Biochemist: The target is a putative pre-16S rRNA nuclease from Cyanophyceae, the cyanobacteria.

Its sequence is: MVAMVVGLGLDIGRKRIGVAISDPTGLLATGLPTLTWPTAPQALAQIVQVRHPQVLVVGLPAYPDGRPSAQTRYTQKQGGYLGRCLHLPVVYVDEVLTSWSAAQTLDRRRYRSEADYRAAVDQQAAILIVQQWLDSHSFHSGDNYGSKFPTKF

The starting design is a 63-residue minibinder: DELKEDYEWYEKLLELFENDPEAFQEKYFGGFSPEIREFMIENFLDMTEDFIKEYEEEKKKKQ

Folding the sequences together gives this model.
Amino acid sequence: MVAMVVGLGLDIGRKRIGVAISDPTGLLATGLPTLTWPTAPQALAQIVQVRHPQVLVVGLPAYPDGRPSAQTRYTQKQGGYLGRCLHLPVVYVDEVLTSWSAAQTLDRRRYRSEADYRAAVDQQAAILIVQQWLDSHSFHSGDNYGSKFPTKF
Amino acid sequence: DELKEDYEWYEKLLELFENDPEAFQEKYFGGFSPEIREFMIENFLDMTEDFIKEYEEEKKKKQ
Repeated sequence: MVAMVVGLGLDIGRKRIGVAISDPTGLLATGLPTLTWPTAPQALAQIVQVRHPQVLVVGLPAYPDGRPSAQTRYTQKQGGYLGRCLHLPVVYVDEVLTSWSAAQTLDRRRYRSEADYRAAVDQQAAILIVQQWLDSHSFHSGDNYGSKFPTKF
Repeated sequence: DELKEDYEWYEKLLELFENDPEAFQEKYFGGFSPEIREFMIENFLDMTEDFIKEYEEEKKKKQ
């Protein structure tokens, strides 16, 4: 089995960060517990030390027409900040569809609190972000089990 | 409602930072070098200020 590039996916919000990680086979994204500022960088550093991801995969919101919004600029700022803190390159994935899709698949009534629900939505969004990144980088299936490298370091 | 919870969270964090900045840094940024901690403090303060301003603007719209 050839180990693929492991991506640590982030859905960066103002209080919470949804987190997911790809497996070494490059096939699946798995949700990790949603993190909270300001401890999120410490918790992410621990994940990096244990799981050894090679890239941060950050969901990037934009207007439907692709123009950047204030949230787009915030996400780019915090993605760059976290990449610097963790010494990892950052790649961005279009988040608008993934965030909307996450909200559609989860039922608020199944959660004891609004906070638990929102954490679950954030985690699901991060899973979709990583899965989208994996799908865009796993089109090669030949005898070369080569590396999937981030396009930006 | 969510915005209010986030605002109260950041107000609480800012109070902790102002009361004892070194304890705050050790608790929340303790695994990072002094150079990175300075960067993290700057980011924390910027985030907090921007969010408080956004909350105050949204509160005025709903009143």

Where does it sit on the target?

Structural biologist: All the structures and binding effects here are computed, not measured. The target's site includes a basic loop carrying R14, K15 and R16, the stretch from T36 to Q42, and a helical face bearing K77, Q78, Y81 and C85. The binder's first helix meets the basic loop and T36 to P38. Its second helix and the following loop cover P38 to Q42, while its third helix runs along the helical face and reaches R14.

Biochemist: Call the best design so far the baseline. What happens with W9Y, M40H and M47R?

Structural biologist: This mutant scores above the start and becomes the baseline. In the first helix, Y9 keeps tryptophan's packing against target K15 and T36 and its hydrogen bond to the W37 backbone. In the third, H40 adds a hydrogen bond to target Y81, and R47 extends the packing to target Y74. Side chains that pack yet carry polar groups may suit this face, but no change is isolated.

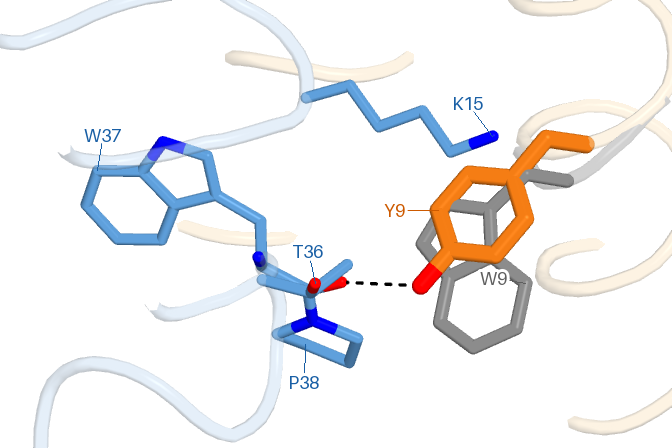
W9Y beside target K15, T36, W37 and P38, with the old side chain gray, the new one orange and target residues blue. Dashes in these pictures mark polar contacts in a single prediction; the text follows the consensus of the predictions, so the two can differ.

Biochemist: What about E2R, L13K and D50S?

Structural biologist: Predicted binding is far weaker, and the mutant cannot be placed reliably. In the baseline, E2 forms salt bridges with target R16 and R118, D50 pairs with target K77, and L13 rests against target P38. Removing two acids and adding two bases probably suits this positively charged site poorly.

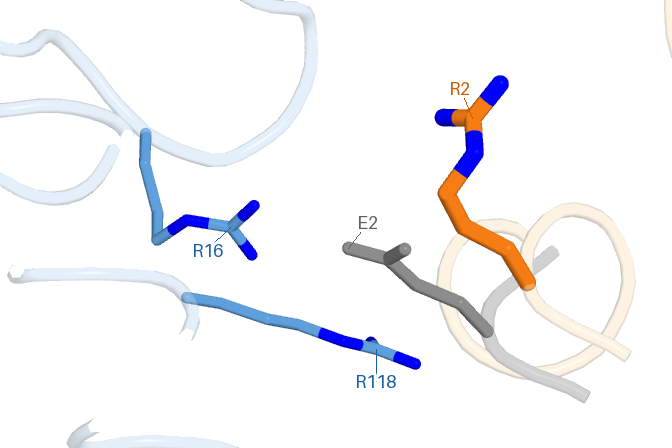
E2R with target R16 and R118.

Biochemist: And N43H, in the third helix?

Structural biologist: It scores far below the baseline. Like asparagine, histidine hydrogen-bonds to target Q78 and lies against Y81, and it also reaches W37. These contacts do not explain the drop.

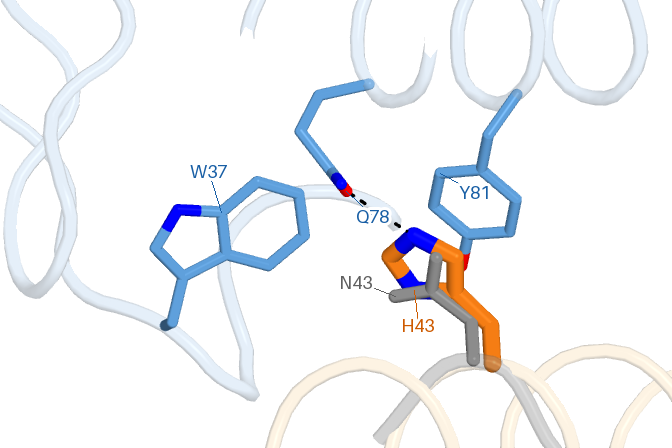
N43H with target W37, Q78 and Y81.

Biochemist: How do L13F and D50N fare?

Structural biologist: The pair is predicted to be harmful. F13 meets target P38 as leucine does, but the neutral N50 loses the salt bridge to target K77. Binder E2 also loses its bridge to target R16. Lost charge pairing is a plausible cause, though the larger ring may contribute.

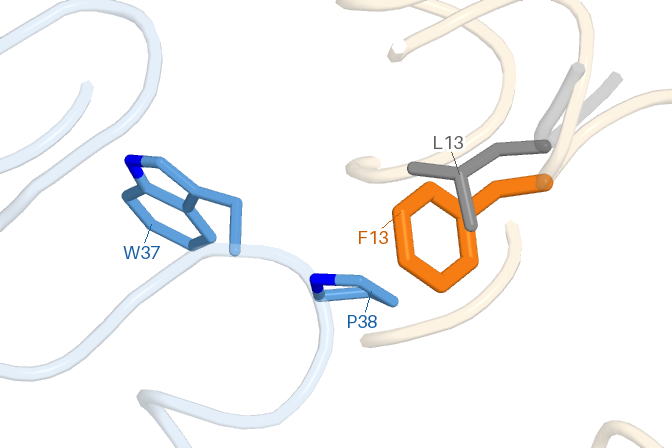
L13F near target W37 and P38.

Biochemist: What do Y10D, F32Y and H40N do?

Structural biologist: They score far below the baseline, with no dependable bound arrangement. Three parts of the interface change at once: Y10 normally engages target R14, F32 covers target P41 and Q42, and H40 hydrogen-bonds to target Y81. Their separate effects are unknown.

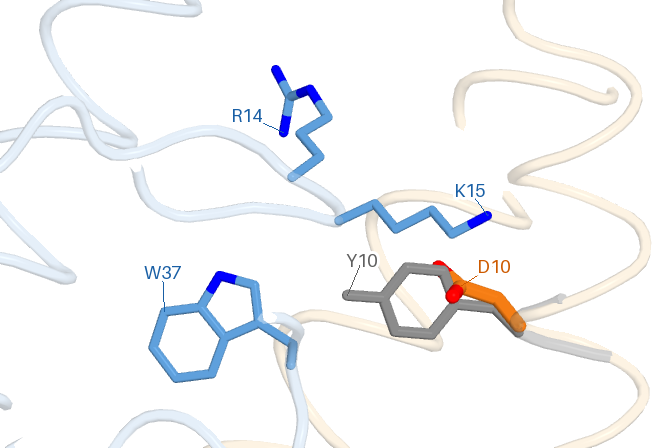
Y10D, laid onto the earlier design's pose, with target R14, K15 and W37.

Biochemist: What about L13N alone?

Structural biologist: Predicted binding is stronger, so it joins the baseline. N13 still touches target P38 from the first helix, and binder F44 now meets that proline too. A smaller, polar residue may let neighboring side chains settle around it.

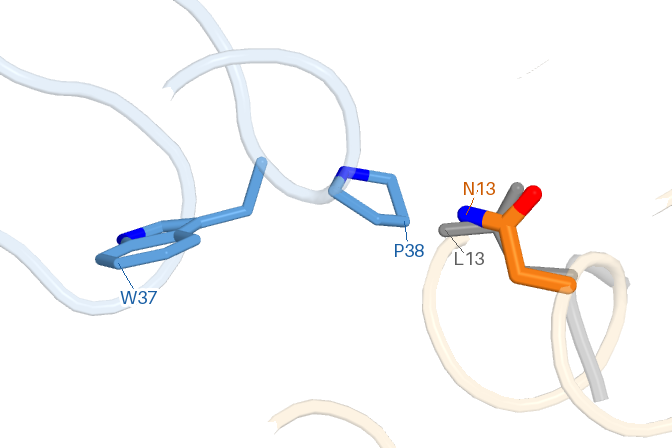
L13N near target W37 and P38.

Biochemist: Suppose F29Y is combined with N43H?

Structural biologist: The pair is predicted to be harmless, but brings no gain and is not kept. Y29 adds a hydrogen bond to the backbone of target P38, and H43 again reaches target W37. Elsewhere, the second helix gains contacts while the first loses some. The cost of H43 apparently depends on its surroundings.

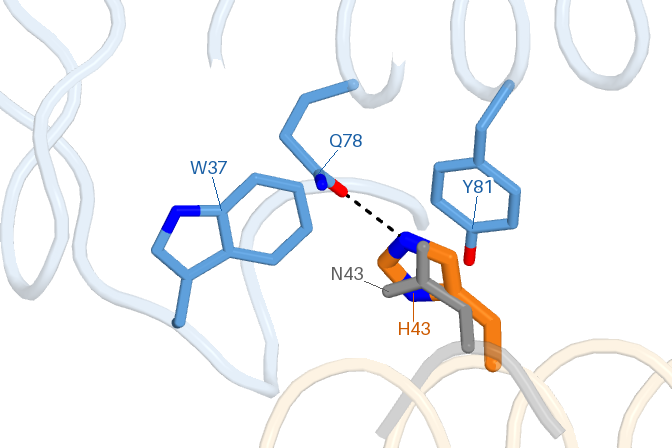
N43H beside target W37, Q78 and Y81.

Biochemist: How about Y9W, F24L and Y28F?

Structural biologist: Together they are predicted to be very harmful, leaving the binder's placement uncertain. In the baseline, Y9 contacts target K15, T36 and W37, F24 grazes target P38, and Y28 covers target P38 and T39. The starting design docks with W9, so tryptophan can fit there, but the blame cannot be assigned.

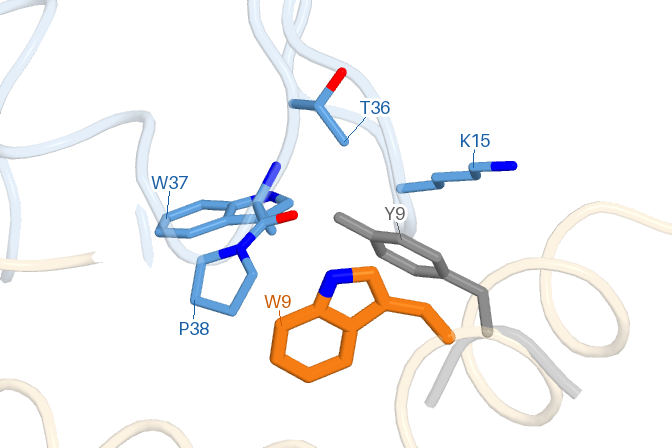
Y9W, laid onto the earlier design's pose, with target K15, T36, W37 and P38.

Biochemist: And N43H with D46E and F51V?

Structural biologist: That mutant scores far below the baseline. E46 gains a salt bridge to target K77, V51 stays against target R14, and H43 adds target W37, while the first helix loses packing on target K15, T36 and P38. H43 is a suspect, given its result alone, but it is not isolated here.

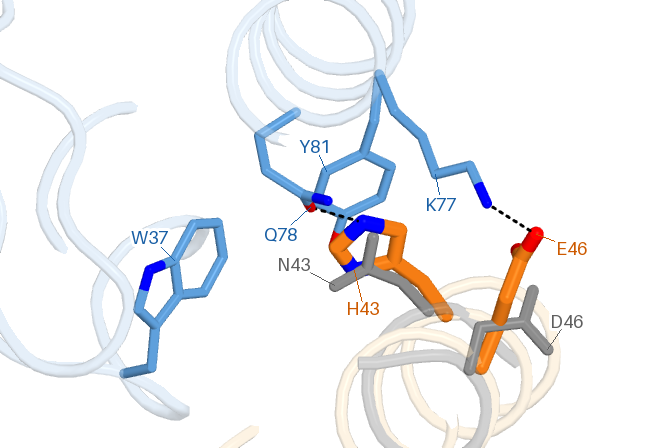
N43H and D46E with target W37, K77, Q78 and Y81.

Biochemist: What comes of Y10N with F51V?

Structural biologist: These changes are predicted to be helpful, and both are carried forward. N10 gives up tyrosine's packing on target R14 but keeps the hydrogen bond to its backbone, while V51 retains contact with that arginine. Binder D6 shifts onto target R14, E5 gains a salt bridge to target K15, and F24 settles against target P38. Less bulk around the arginine may allow this rearrangement, though neither change can be credited alone.

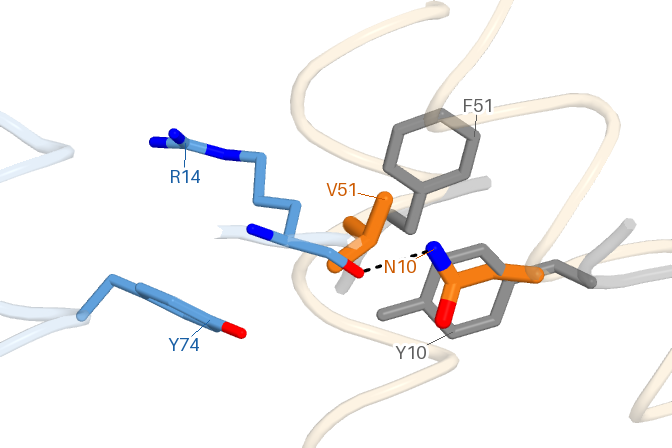
Y10N and F51V with target R14 and Y74.

Biochemist: What does F29Y do by itself?

Structural biologist: Predicted binding is about the same, so the baseline stays. Either ring only brushes target P38 and Q42 from the second helix, which may be why the hydroxyl matters little.

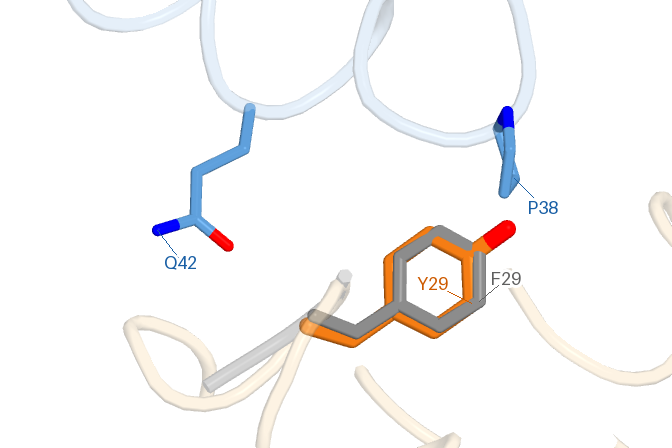
F29Y near target P38 and Q42.

Biochemist: And F29Y together with Q25A and E42D?

Structural biologist: This mutant scores about level with the baseline and is not adopted. Here Y29 packs against target P38 and hydrogen-bonds to its backbone, without evident benefit. Binder positions 25 and 42 have no persistent contact with the target before or after.

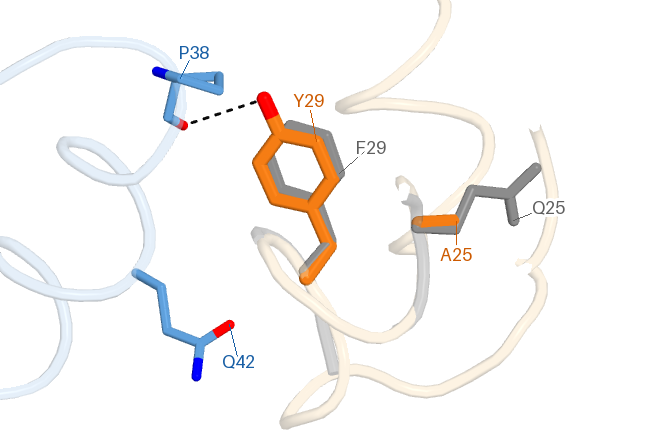
F29Y and Q25A with target P38 and Q42.

Biochemist: What about Y28N, in the second helix?

Structural biologist: It is predicted to be harmless but no improvement, so Y28 stays. Asparagine still meets target P38 and T39, and binder F29 gains packing on the proline. An aromatic ring seems dispensable at position 28.

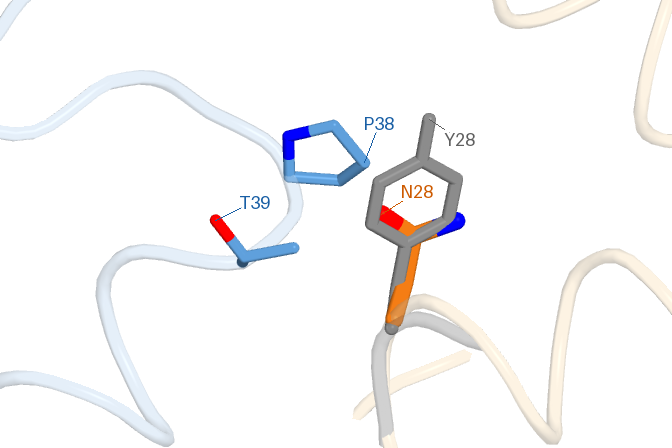
Y28N beside target P38 and T39.

Biochemist: How does R47Q fare?

Structural biologist: Predicted binding is weaker. R47 lies against target W37, Y74 and Q78 and hydrogen-bonds to Y74 and the R14 backbone. Glutamine keeps only the packing on Y74 and Q78, probably because it is too short to link the target's helix and basic loop.

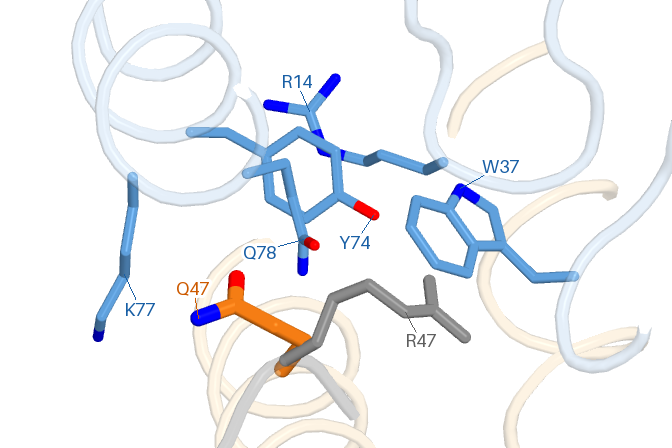
R47Q among target R14, W37, Y74, K77 and Q78.

Biochemist: And V51W, further along the third helix?

Structural biologist: It scores far below the baseline, and no trustworthy docking emerges. Valine sits against target R14, as phenylalanine does in earlier designs. Tryptophan may simply be too large for that space.

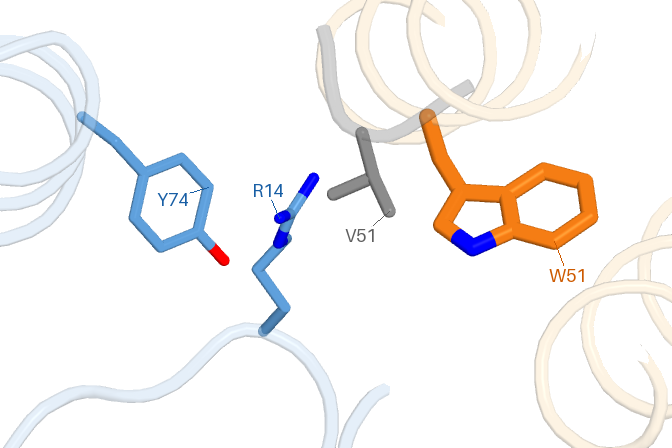
V51W with target R14 and Y74.

Biochemist: What happens with D46Y?

Structural biologist: The change is predicted to be harmful. Tyrosine lies against target K77 where aspartate forms a salt bridge, and binder D50 loses its own bridge to that lysine. Packing seems a poor substitute for charge pairing here.

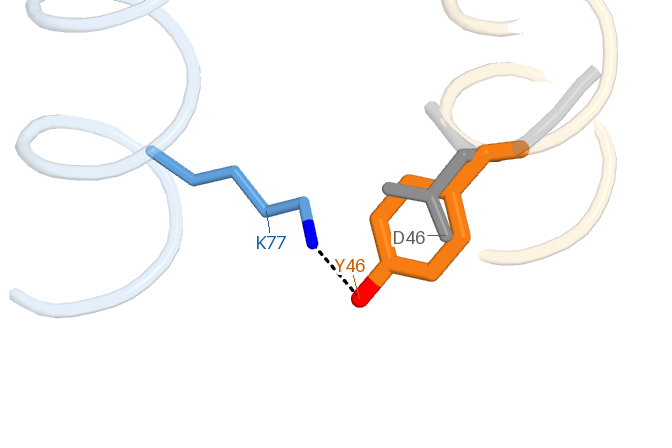
D46Y beside target K77.

Biochemist: What about F39R and D46N?

Structural biologist: They score below the baseline. F39 covers target Y81 and C85, whereas R39 makes only a backbone hydrogen bond to Y81. N46 loses the salt bridge to target K77, and binder G31 loses its backbone hydrogen bond to target Q42. Either change could be responsible.

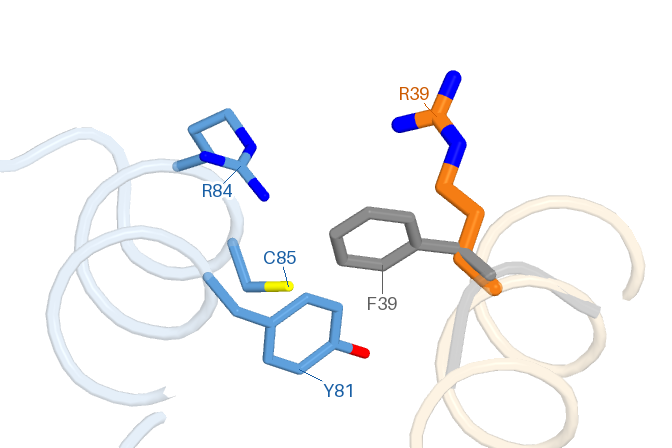
F39R with target Y81, R84 and C85.

Biochemist: And F24Y?

Structural biologist: Predicted binding is weaker. F24 rests on target P38 from the second helix, but tyrosine makes only glancing contact. The added hydroxyl may keep the ring from seating against the proline.

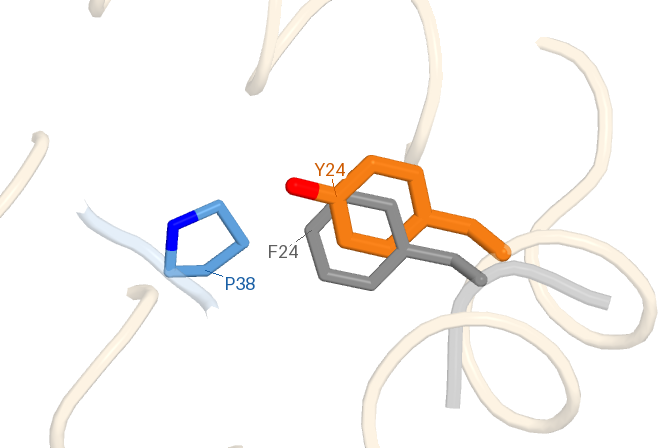
F24Y near target P38.

Biochemist: Which design comes out best overall?

Structural biologist: The one carrying W9Y, Y10N, L13N, M40H, M47R and F51V. It scores far above the start, and its interface is predicted with confidence.

Its sequence is: DELKEDYEYNEKNLELFENDPEAFQEKYFGGFSPEIREFHIENFLDRTEDVIKEYEEEKKKKQ

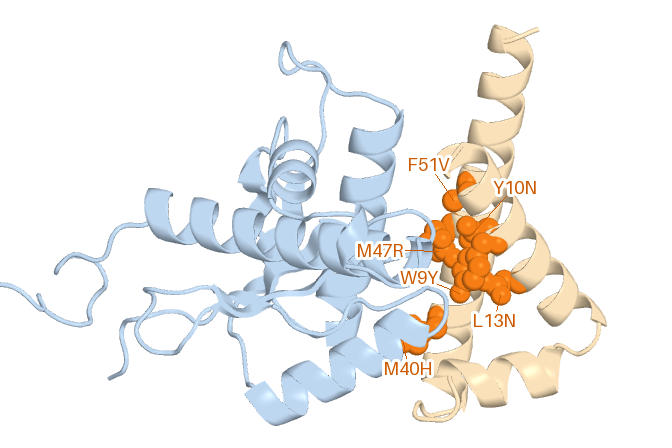
The whole final complex, with the target pale blue, the binder pale orange and side chains that differ from the start as orange spheres.

Biochemist: So what does this target want from a binder?

Structural biologist: The predictions favor acids facing its basic residues: binder E2, E5 and E54 opposite target R16, K15 and R14 respectively, and binder D46 and D50 at target K77. Around target R14 they favor the compact pair N10 and V51, with binder Y9 bonding to the target's W37 backbone and the long binder R47 linking target Y74 to the R14 backbone.

The favored design also uses phenylalanines for packing: F24 and F44 on target P38, F32 on target P41, and F39 on target Y81 and C85. Its H40 and N43 supply hydrogen bonds to target Y81 and Q78. Asparagine is preferred over leucine at binder position 13, while positions 28 and 29 tolerate some variation.

The predictions argue against removing the acids near target K77, shortening binder R47 to glutamine, placing tryptophan at 51 or adding a hydroxyl at 24. Histidine at 43 is also risky, despite its extra contact.